Scientist: The target is UPF0102 protein G4O08_08545, from an Anaerolineae bacterium: MSRARRKMGMWGEKVAAAYLAERGYEILERNVRNAEGELDIVAKQGDWIVFVEVKARGSQEFGSPEEALTVSKQDRLRKTAWAYLEERECLDALWRIDVVAIEGTQAGGVDRLEHYEYAVGGGMNP

The starting nanobody, numbered sequentially, is: DVQLQESGGGLVQAGGSLRLSCAASGSISSMNNVGWWRQAPGKEREFVARIVSGRTAILADSVKGRFTISIDSAENTLALQMNRLKPEDTAVYYCFAQSMFFYWGQGTQVTVSS

This is the structural model for those sequences.
């Protein structure tokens, strides 16, 4: 991973964490790794444990940060989240996986931020 | 994919009772969470009740003592018995099931008249 891409990811994560905190989420952990993969942000909203995948892109990059996660990436996130919950004996908790999509740069600030609840799931979200 | 279908909604006077049922295409007794959400027009969804690991019932404070949640393993159905209904219980009620995947049904309307 290039230094510029790493900086973009780090910036995006800071922006996402601040966004969530401002909206009453409690940030539990950041950049968690386990045998199944990595989790960008683990947060709590009421009785929910919320896993947040952060997607950040510069304004000059092709595509948008909202691009759908591949089936493979979704499966990896589910397995990683499940392992996290199991390790902490929290399988009884309500939990979900969200995406926070950010366009902008560290120097130029946030051009756009979207929060997609239940971004990884198997059922209908009303 | 697990498919969930709610039934049993309708119009009832305040103080009355309704029983909601949720039929599932997969085993609901093996899910970590099965339960009910509700959403009134213009409001965010609200947790109502769930059964954890097929054993422990957890109910929202707003419905505790009035609602009962149960699983019928033979019928593979989840039920919500709603007693002493109030106008503020008016909402679309959604059945949900969660393990590694999260599934919701299409909802059933409950309307409680004063």
């Amino acid at each position: 991973m290039s230094r510029a891409r790493r900086k973009m990811g780090m910036w995006g994560e800071k922006v996402a964490a601040a966004y969530l905190a401002e909206r009453g989420y409690e940030i539990l952990e950041r950049n968690v790794r386990n045998a199944e993969g990595e989790l960008d942000i683990v947060a709590k909203q009421g009785d929910w444990i919320v896993f947040v995948e952060v997607k950040a892109r510069g304004s000059q990059e092709f595509g948008s940060p909202e691009e759908a996660l591949t089936v493979s990436k979704q499966d990896r996130l589910r397995k990683t989240a499940w392992a996290y919950l199991e390790e902490r004996e929290c399988l009884d908790a309500l939990w979900r996986i969200d995406v926070v999509a950010i366009e902008g740069t560290q120097a130029g600030g946030v051009d756009r931020l979207e929060h997609y609840e239940y971004a990884v799931g198997g059922g209908m979200n009303p | 994919d697990v498919q969930l279908q709610e039934s049993g909604g309708g119009l009832v006077q305040a103080g009355g009772s309704l029983r909601l049922s949720c039929a599932a295409s997969g085993s609901i007794s093996s899910m970590n969470n099965v339960g009910w959400w509700r959403q009134a027009p213009g409001k965010e969804r609200e947790f109502v009740a769930r059964i954890v690991s097929g054993r422990t019932a957890i109910l929202a404070d707003s419905v505790k003592g009035r609602f009962t949640i149960s699983i019928d393993s033979a019928e593979n159905t989840l039920a919500l018995q709603m007693n002493r209904l109030k106008p503020e219980d008016t909402a679309v009620y959604y059945c949900f099931a969660q393990s590694m995947f999260f599934y919701w049904g299409q909802g059933t309307q409950v309307t409680v008249s004063s």

Colleague: All structures and outcomes here are model predictions, not experimental results.

Scientist: The first round is p.Ser99Gly in the binder's CDR3, where serine grazes target Trp82 and Trp95. What would you anticipate for binding?

Colleague: Essentially no predicted change, so the starting sequence remains the working design. Glycine grazes the same residues, suggesting the serine side chain contributes little.

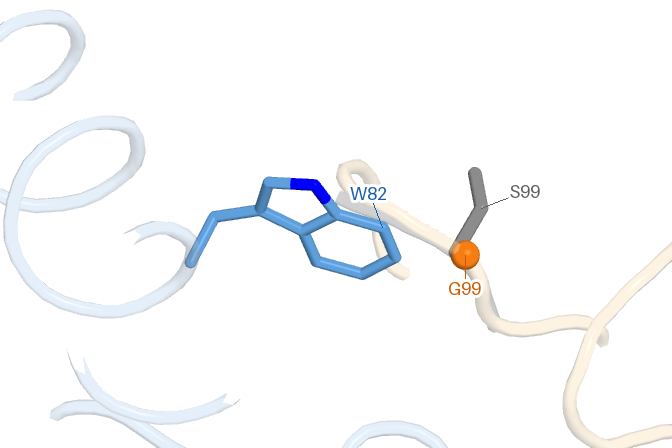
The p.Ser99Gly replacement beside target Trp82, with the old side chain gray, the new orange and target residues blue. Here and below, any dashes link polar atoms that lie close in one sampled model; the discussion ignores those that don't recur across predictions.

Scientist: CDR2's Ser53 brushes target Asp92. Does p.Ser53Gly weaken or strengthen the predicted grip?

Colleague: Neither, so it is dropped. Contact stays marginal, and binder Asn32 meets target Leu91 without evident benefit.

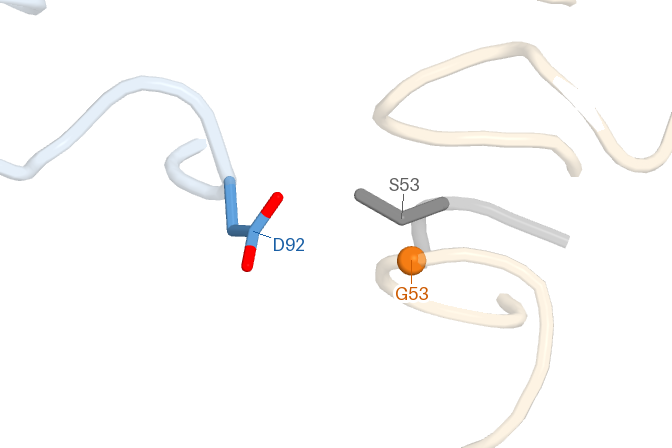
The p.Ser53Gly replacement beside target Asp92.

Scientist: CDR3's Met100 rests against Arg78 and Trp82 on a target helix. Any binding penalty from p.Met100Tyr?

Colleague: None; a bonus is predicted, and it joins the working design. Tyrosine keeps both contacts and adds target Lys79. Its broad ring probably suits the tryptophan and the long stems of those basic side chains.

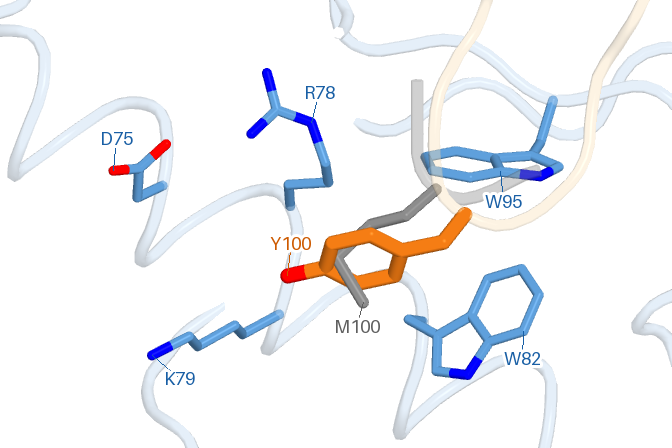
The p.Met100Tyr replacement with target Arg78, Lys79 and Trp82.

Scientist: Neighbouring Phe101 also lies against target Arg78. Does p.Phe101Thr favour binding or disfavour it?

Colleague: The prediction strongly disfavours it, so phenylalanine stays. Threonine hardly reaches the arginine, and binder Phe102 loses target Tyr118. An aromatic face can lie along arginine's flat, charged end, which a short branched side chain probably cannot match.

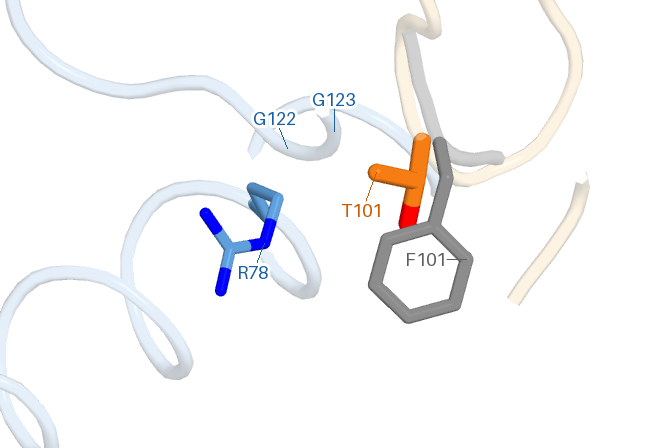
The p.Phe101Thr replacement near target Arg78.

Scientist: CDR2's Ile58 just skims target Asp47. Can the p.Ile58Val variant out-bind the working design?

Colleague: No, they roughly tie in the prediction, and isoleucine stays. Valine makes no lasting contact, so that touch seems dispensable.

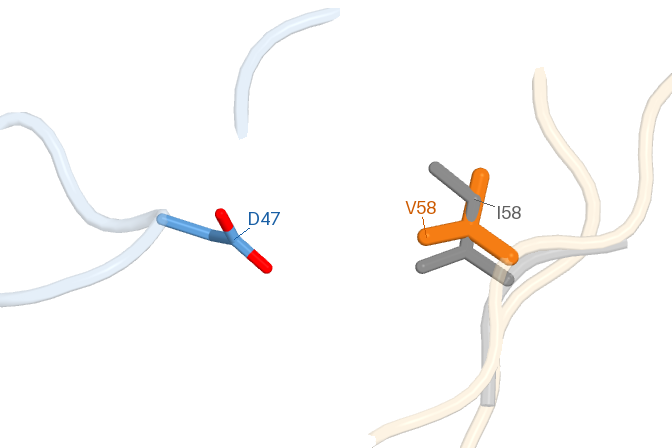
The p.Ile58Val replacement near target Asp47.

Scientist: CDR2's Ala57 has no consistent target contact, while CDR3's Tyr103 brushes target Gly123 and Asn125. Would p.Ala57Thr with p.Tyr103Asn impair recognition?

Colleague: No, predicted recognition improves, and both are kept. Thr57 makes no consistent contact either, while Asn103 settles against target Pro126. Binder Phe47 loses target Leu94, but binder Glu44 no longer sits close to target Glu117. Easing that repulsion may help, though neither replacement can be credited alone.

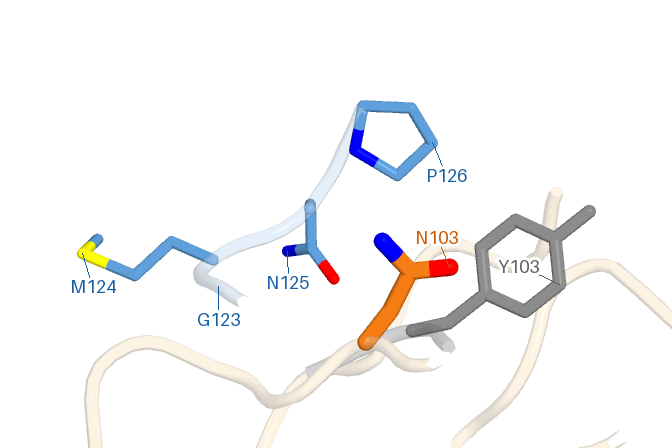
The p.Tyr103Asn replacement beside target Gly123, Asn125 and Pro126.

Scientist: CDR2's Arg50 hydrogen-bonds to target Asp92's backbone and leans on target Leu94, while binder Tyr100 covers the helix. What would you expect from p.Arg50Tyr with p.Tyr100His?

Colleague: A steep predicted decline, so both are dropped. The model cannot place this binder reliably. Losing arginine's bond or shrinking the ring at 100 could each be responsible.

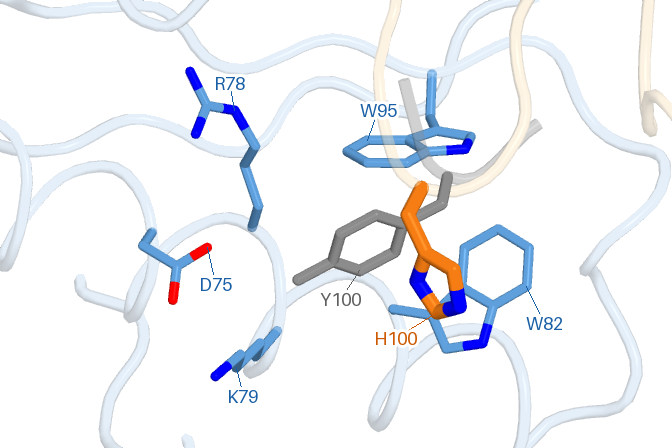
The p.Tyr100His replacement with target Arg78, Lys79 and Trp82.

Scientist: CDR3's Phe102 sits against target Trp48 and Tyr118. Does p.Phe102Gly loosen or tighten the grip?

Colleague: It tightens the predicted grip and enters the working design. Glycine forms a backbone-to-backbone hydrogen bond with target Gly122, and binder Trp104 now reaches target Trp48. Removing the ring may let its neighbours fit more closely.

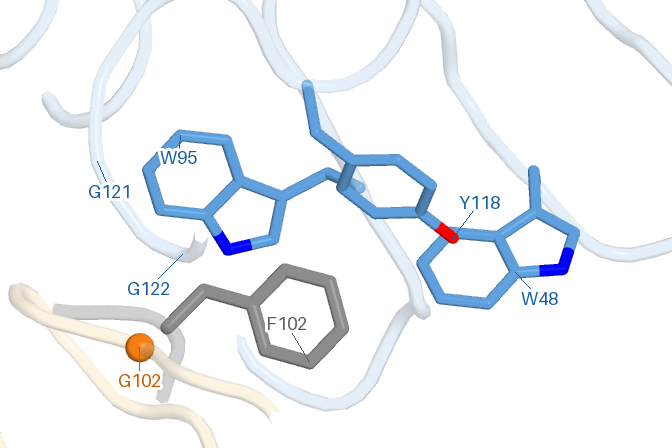
The p.Phe102Gly replacement with target Trp48, Tyr118 and Gly122.

Scientist: CDR3's Gln98 lies against target Trp95 and hydrogen-bonds to its backbone. Is there a cost to p.Gln98Ala?

Colleague: Yes, a large predicted penalty, so glutamine stays. Alanine makes no sustained contact. It has neither the reach nor the amide to engage that strand, which likely explains the loss.

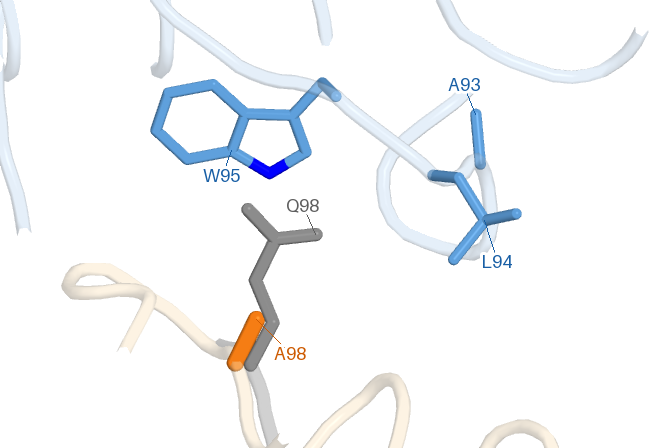
The p.Gln98Ala replacement near target Trp95.

Scientist: In the working design, binder Ser53 now hydrogen-bonds to target Asp92. Is p.Ser53Ala favourable or unfavourable for binding?

Colleague: Neither, the prediction suggests, and serine stays. Alanine only grazes the aspartate, while binder Phe96 gains target Tyr118. As with glycine earlier, the hydroxyl seems optional, perhaps because water can substitute for it.

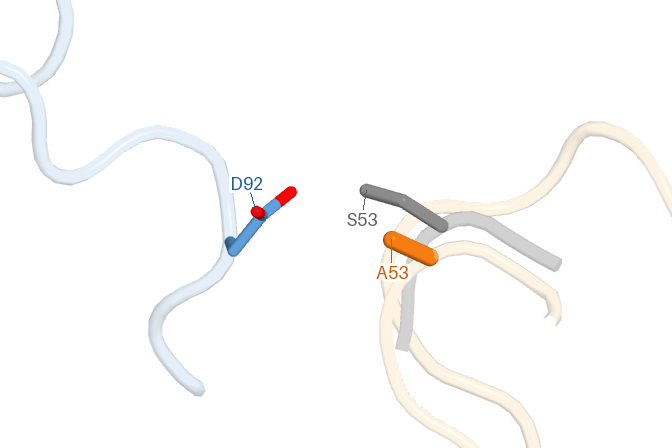
The p.Ser53Ala replacement beside target Asp92.

Scientist: Back at binder Gln98, with its bond to target Trp95, can p.Gln98Trp beat the working design?

Colleague: No, its predicted binding falls far short, and it is dropped. No dependable arrangement of the complex emerges. Since small and large side chains both lose, glutamine's shape and hydrogen bonding probably matter together.

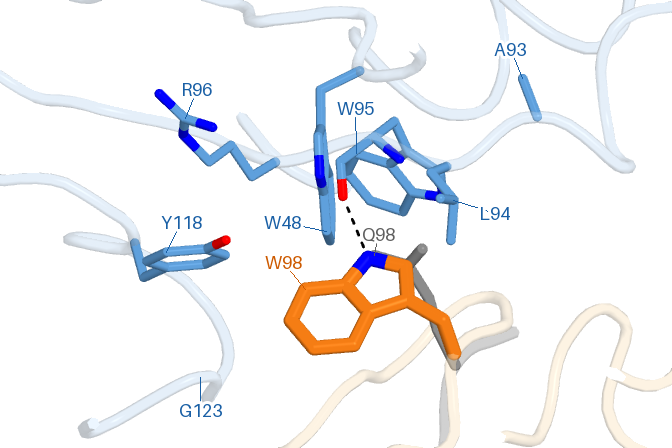
The p.Gln98Trp replacement with target Ala93, Leu94 and Trp95.

Scientist: Binder Ser99 grazes target Trp82 and Trp95, and binder Gly102 bonds to target Gly122's backbone. Combining p.Ser99Gly and p.Gly102Ser would impair recognition: true?

Colleague: Not true; predicted recognition improves, and both are carried forward. Gly99 keeps the same light contacts, while Ser102 only brushes target Gly121 and Gly122, without the backbone bond. The contacts don't explain the gain. Gly99 alone was neutral in an earlier background, but Ser102 has no such separate comparison, so the credit stays with the pair.

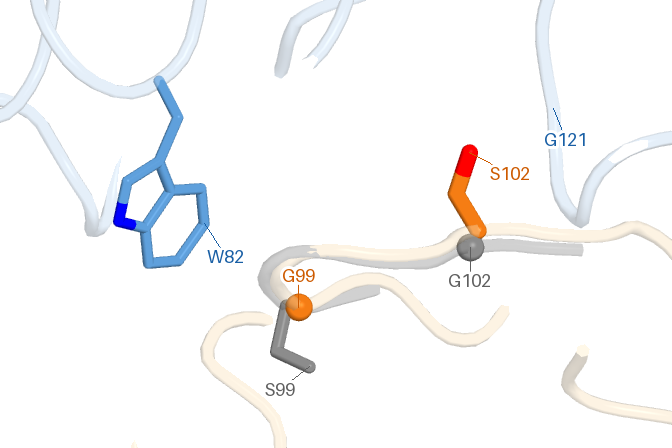
The p.Ser99Gly and p.Gly102Ser replacements with target Trp82 and Gly121.

Scientist: CDR3's Phe96 rests on target Trp48, and binder Tyr100 on target Arg78, Lys79 and Trp82. What do you anticipate from p.Phe96Leu with p.Tyr100Pro?

Colleague: A decline in predicted binding, so neither is kept. Leucine only skims target Trp48 and Leu94, and binder Trp104 loses Trp48 too. Pro100 retains target Trp82 and makes a backbone hydrogen bond to Arg78, but gives up Lys79. Losing either aromatic ring could account for the result.

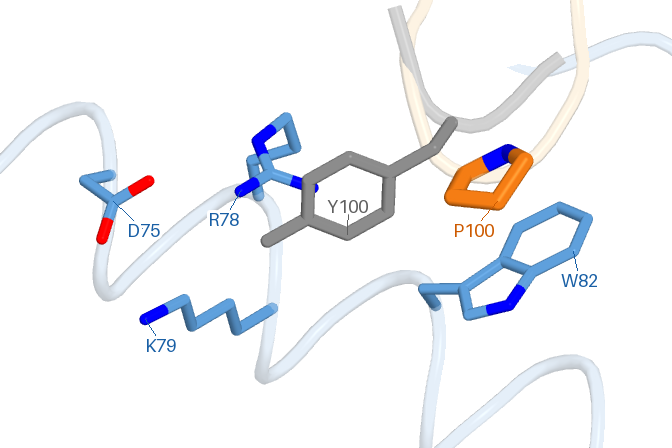
The p.Tyr100Pro replacement with target Arg78, Lys79 and Trp82.

Scientist: With binder Phe96 on target Trp48 and binder Gln98 bonded to target Trp95, do p.Phe96Trp and p.Gln98Met together weaken or strengthen the grip?

Colleague: They greatly weaken the predicted grip and are discarded. Trp96 meets target Leu94 and Met124, and Met98 meets target Trp48 and Leu94. Binder Gly99 gains a backbone bond to target Trp95, but glutamine's bond is gone, and binder Asn33 loses target Ala93 and Leu94. The new greasy contacts apparently cannot compensate, though the two replacements' effects can't be separated.

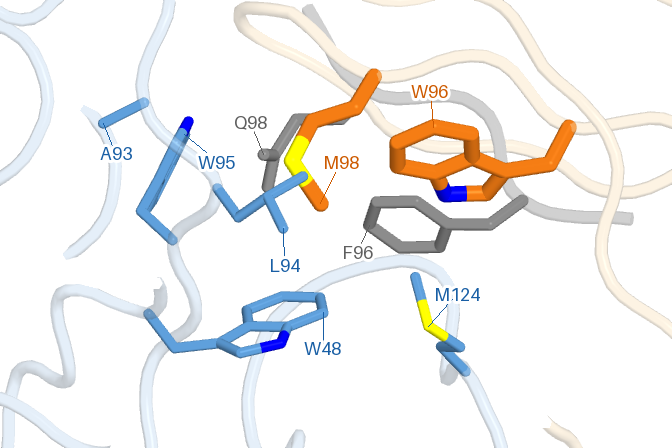
The p.Phe96Trp and p.Gln98Met replacements with target Trp48, Leu94, Trp95 and Met124.

Scientist: Any binding penalty from p.Phe96Ile alone, where the binder's ring meets target Trp48?

Colleague: Yes, a penalty is predicted, so phenylalanine stays. Isoleucine scarcely reaches the tryptophan. Like leucine, it is hydrophobic but probably lacks the length and flat face this spot suits.

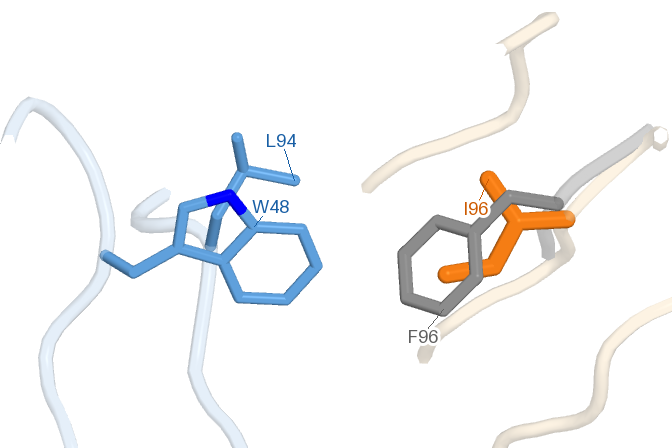
The p.Phe96Ile replacement near target Trp48 and Leu94.

Scientist: Binder Ser102 lightly touches target Gly121 and Gly122. Does p.Ser102Phe favour binding?

Colleague: The prediction disfavours it, and serine stays. Phenylalanine presses against target Tyr118, Val120, Gly121 and Gly122, yet the extra contact doesn't pay. This agrees with the earlier gain on removing the ring: bulk here may hinder the surrounding fit.

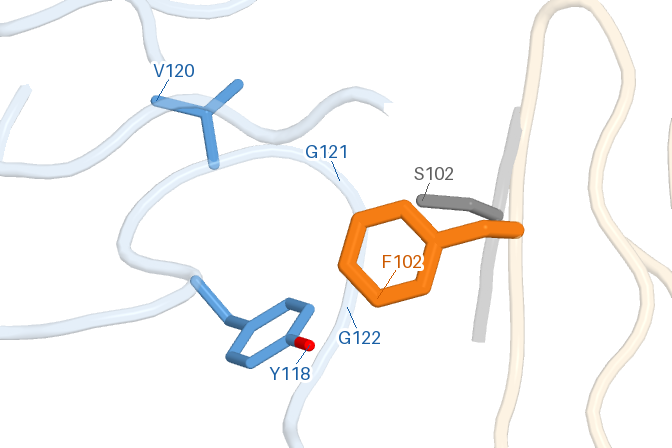
The p.Ser102Phe replacement with target Tyr118, Val120, Gly121 and Gly122.

Scientist: Binder Arg50 now leans on target Leu94, and binder Ser102 brushes target Gly121 and Gly122. Can p.Arg50Leu with p.Ser102Asp out-bind the working design?

Colleague: No, it falls far short in the prediction, so both are dropped. The binder's placement becomes too uncertain to read contacts from. Removing a positive charge and adding a negative one might suit the surface around target Asp92 poorly, but either replacement could be responsible.

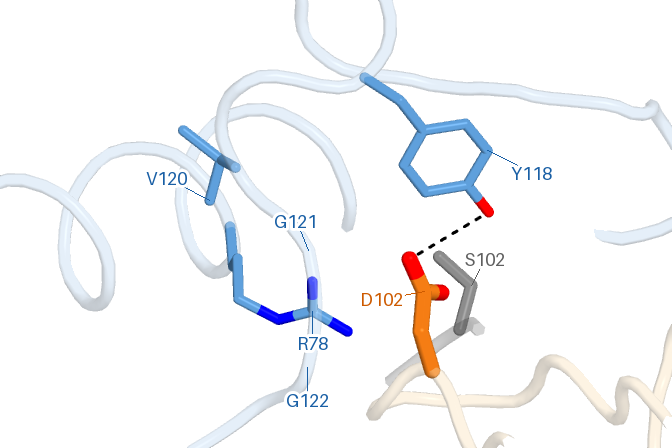
The p.Ser102Asp replacement with target Tyr118, Gly121 and Gly122.

Scientist: Which design comes out best overall?

Colleague: The one carrying p.Ala57Thr, p.Ser99Gly, p.Met100Tyr, p.Phe102Ser and p.Tyr103Asn relative to the start. It is predicted to bind far better than the starting nanobody, with a confidently modelled interface.

Its sequence is: DVQLQESGGGLVQAGGSLRLSCAASGSISSMNNVGWWRQAPGKEREFVARIVSGRTTILADSVKGRFTISIDSAENTLALQMNRLKPEDTAVYYCFAQGYFSNWGQGTQVTVSS

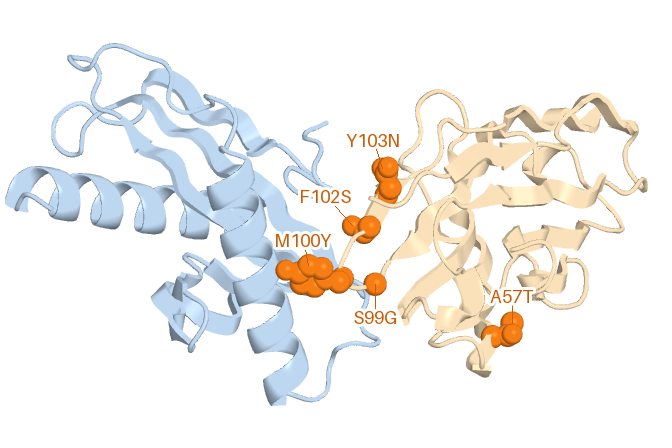
The whole final complex, with the target pale blue, the binder pale orange and side chains that differ from the start as orange spheres.

Scientist: So what does this target want from a binder?

Colleague: The predictions favour aromatic rings against its helix: binder Tyr100 over target Arg78, Lys79 and Trp82, and binder Phe101 on Arg78. They favour glutamine at binder 98, bonding to target Trp95's backbone, and phenylalanine at 96 against target Trp48, which the framework's Trp37 and Trp104 also contact.

Along the target's loop from Leu91 to Leu94, binder Asn32 and Asn33 supply hydrogen bonds and Arg50 rests on Leu94. Keeping that arginine looks prudent, though it was only replaced in pairs. Binder positions 53, 58 and 99 tolerate the small changes tried.

At binder 102, the predictions favour something small and uncharged, such as glycine or serine. They argue against a bulky ring there, against trading the rings at 96 or 101 for smaller side chains, and against giving up Gln98, even for more hydrophobic contact.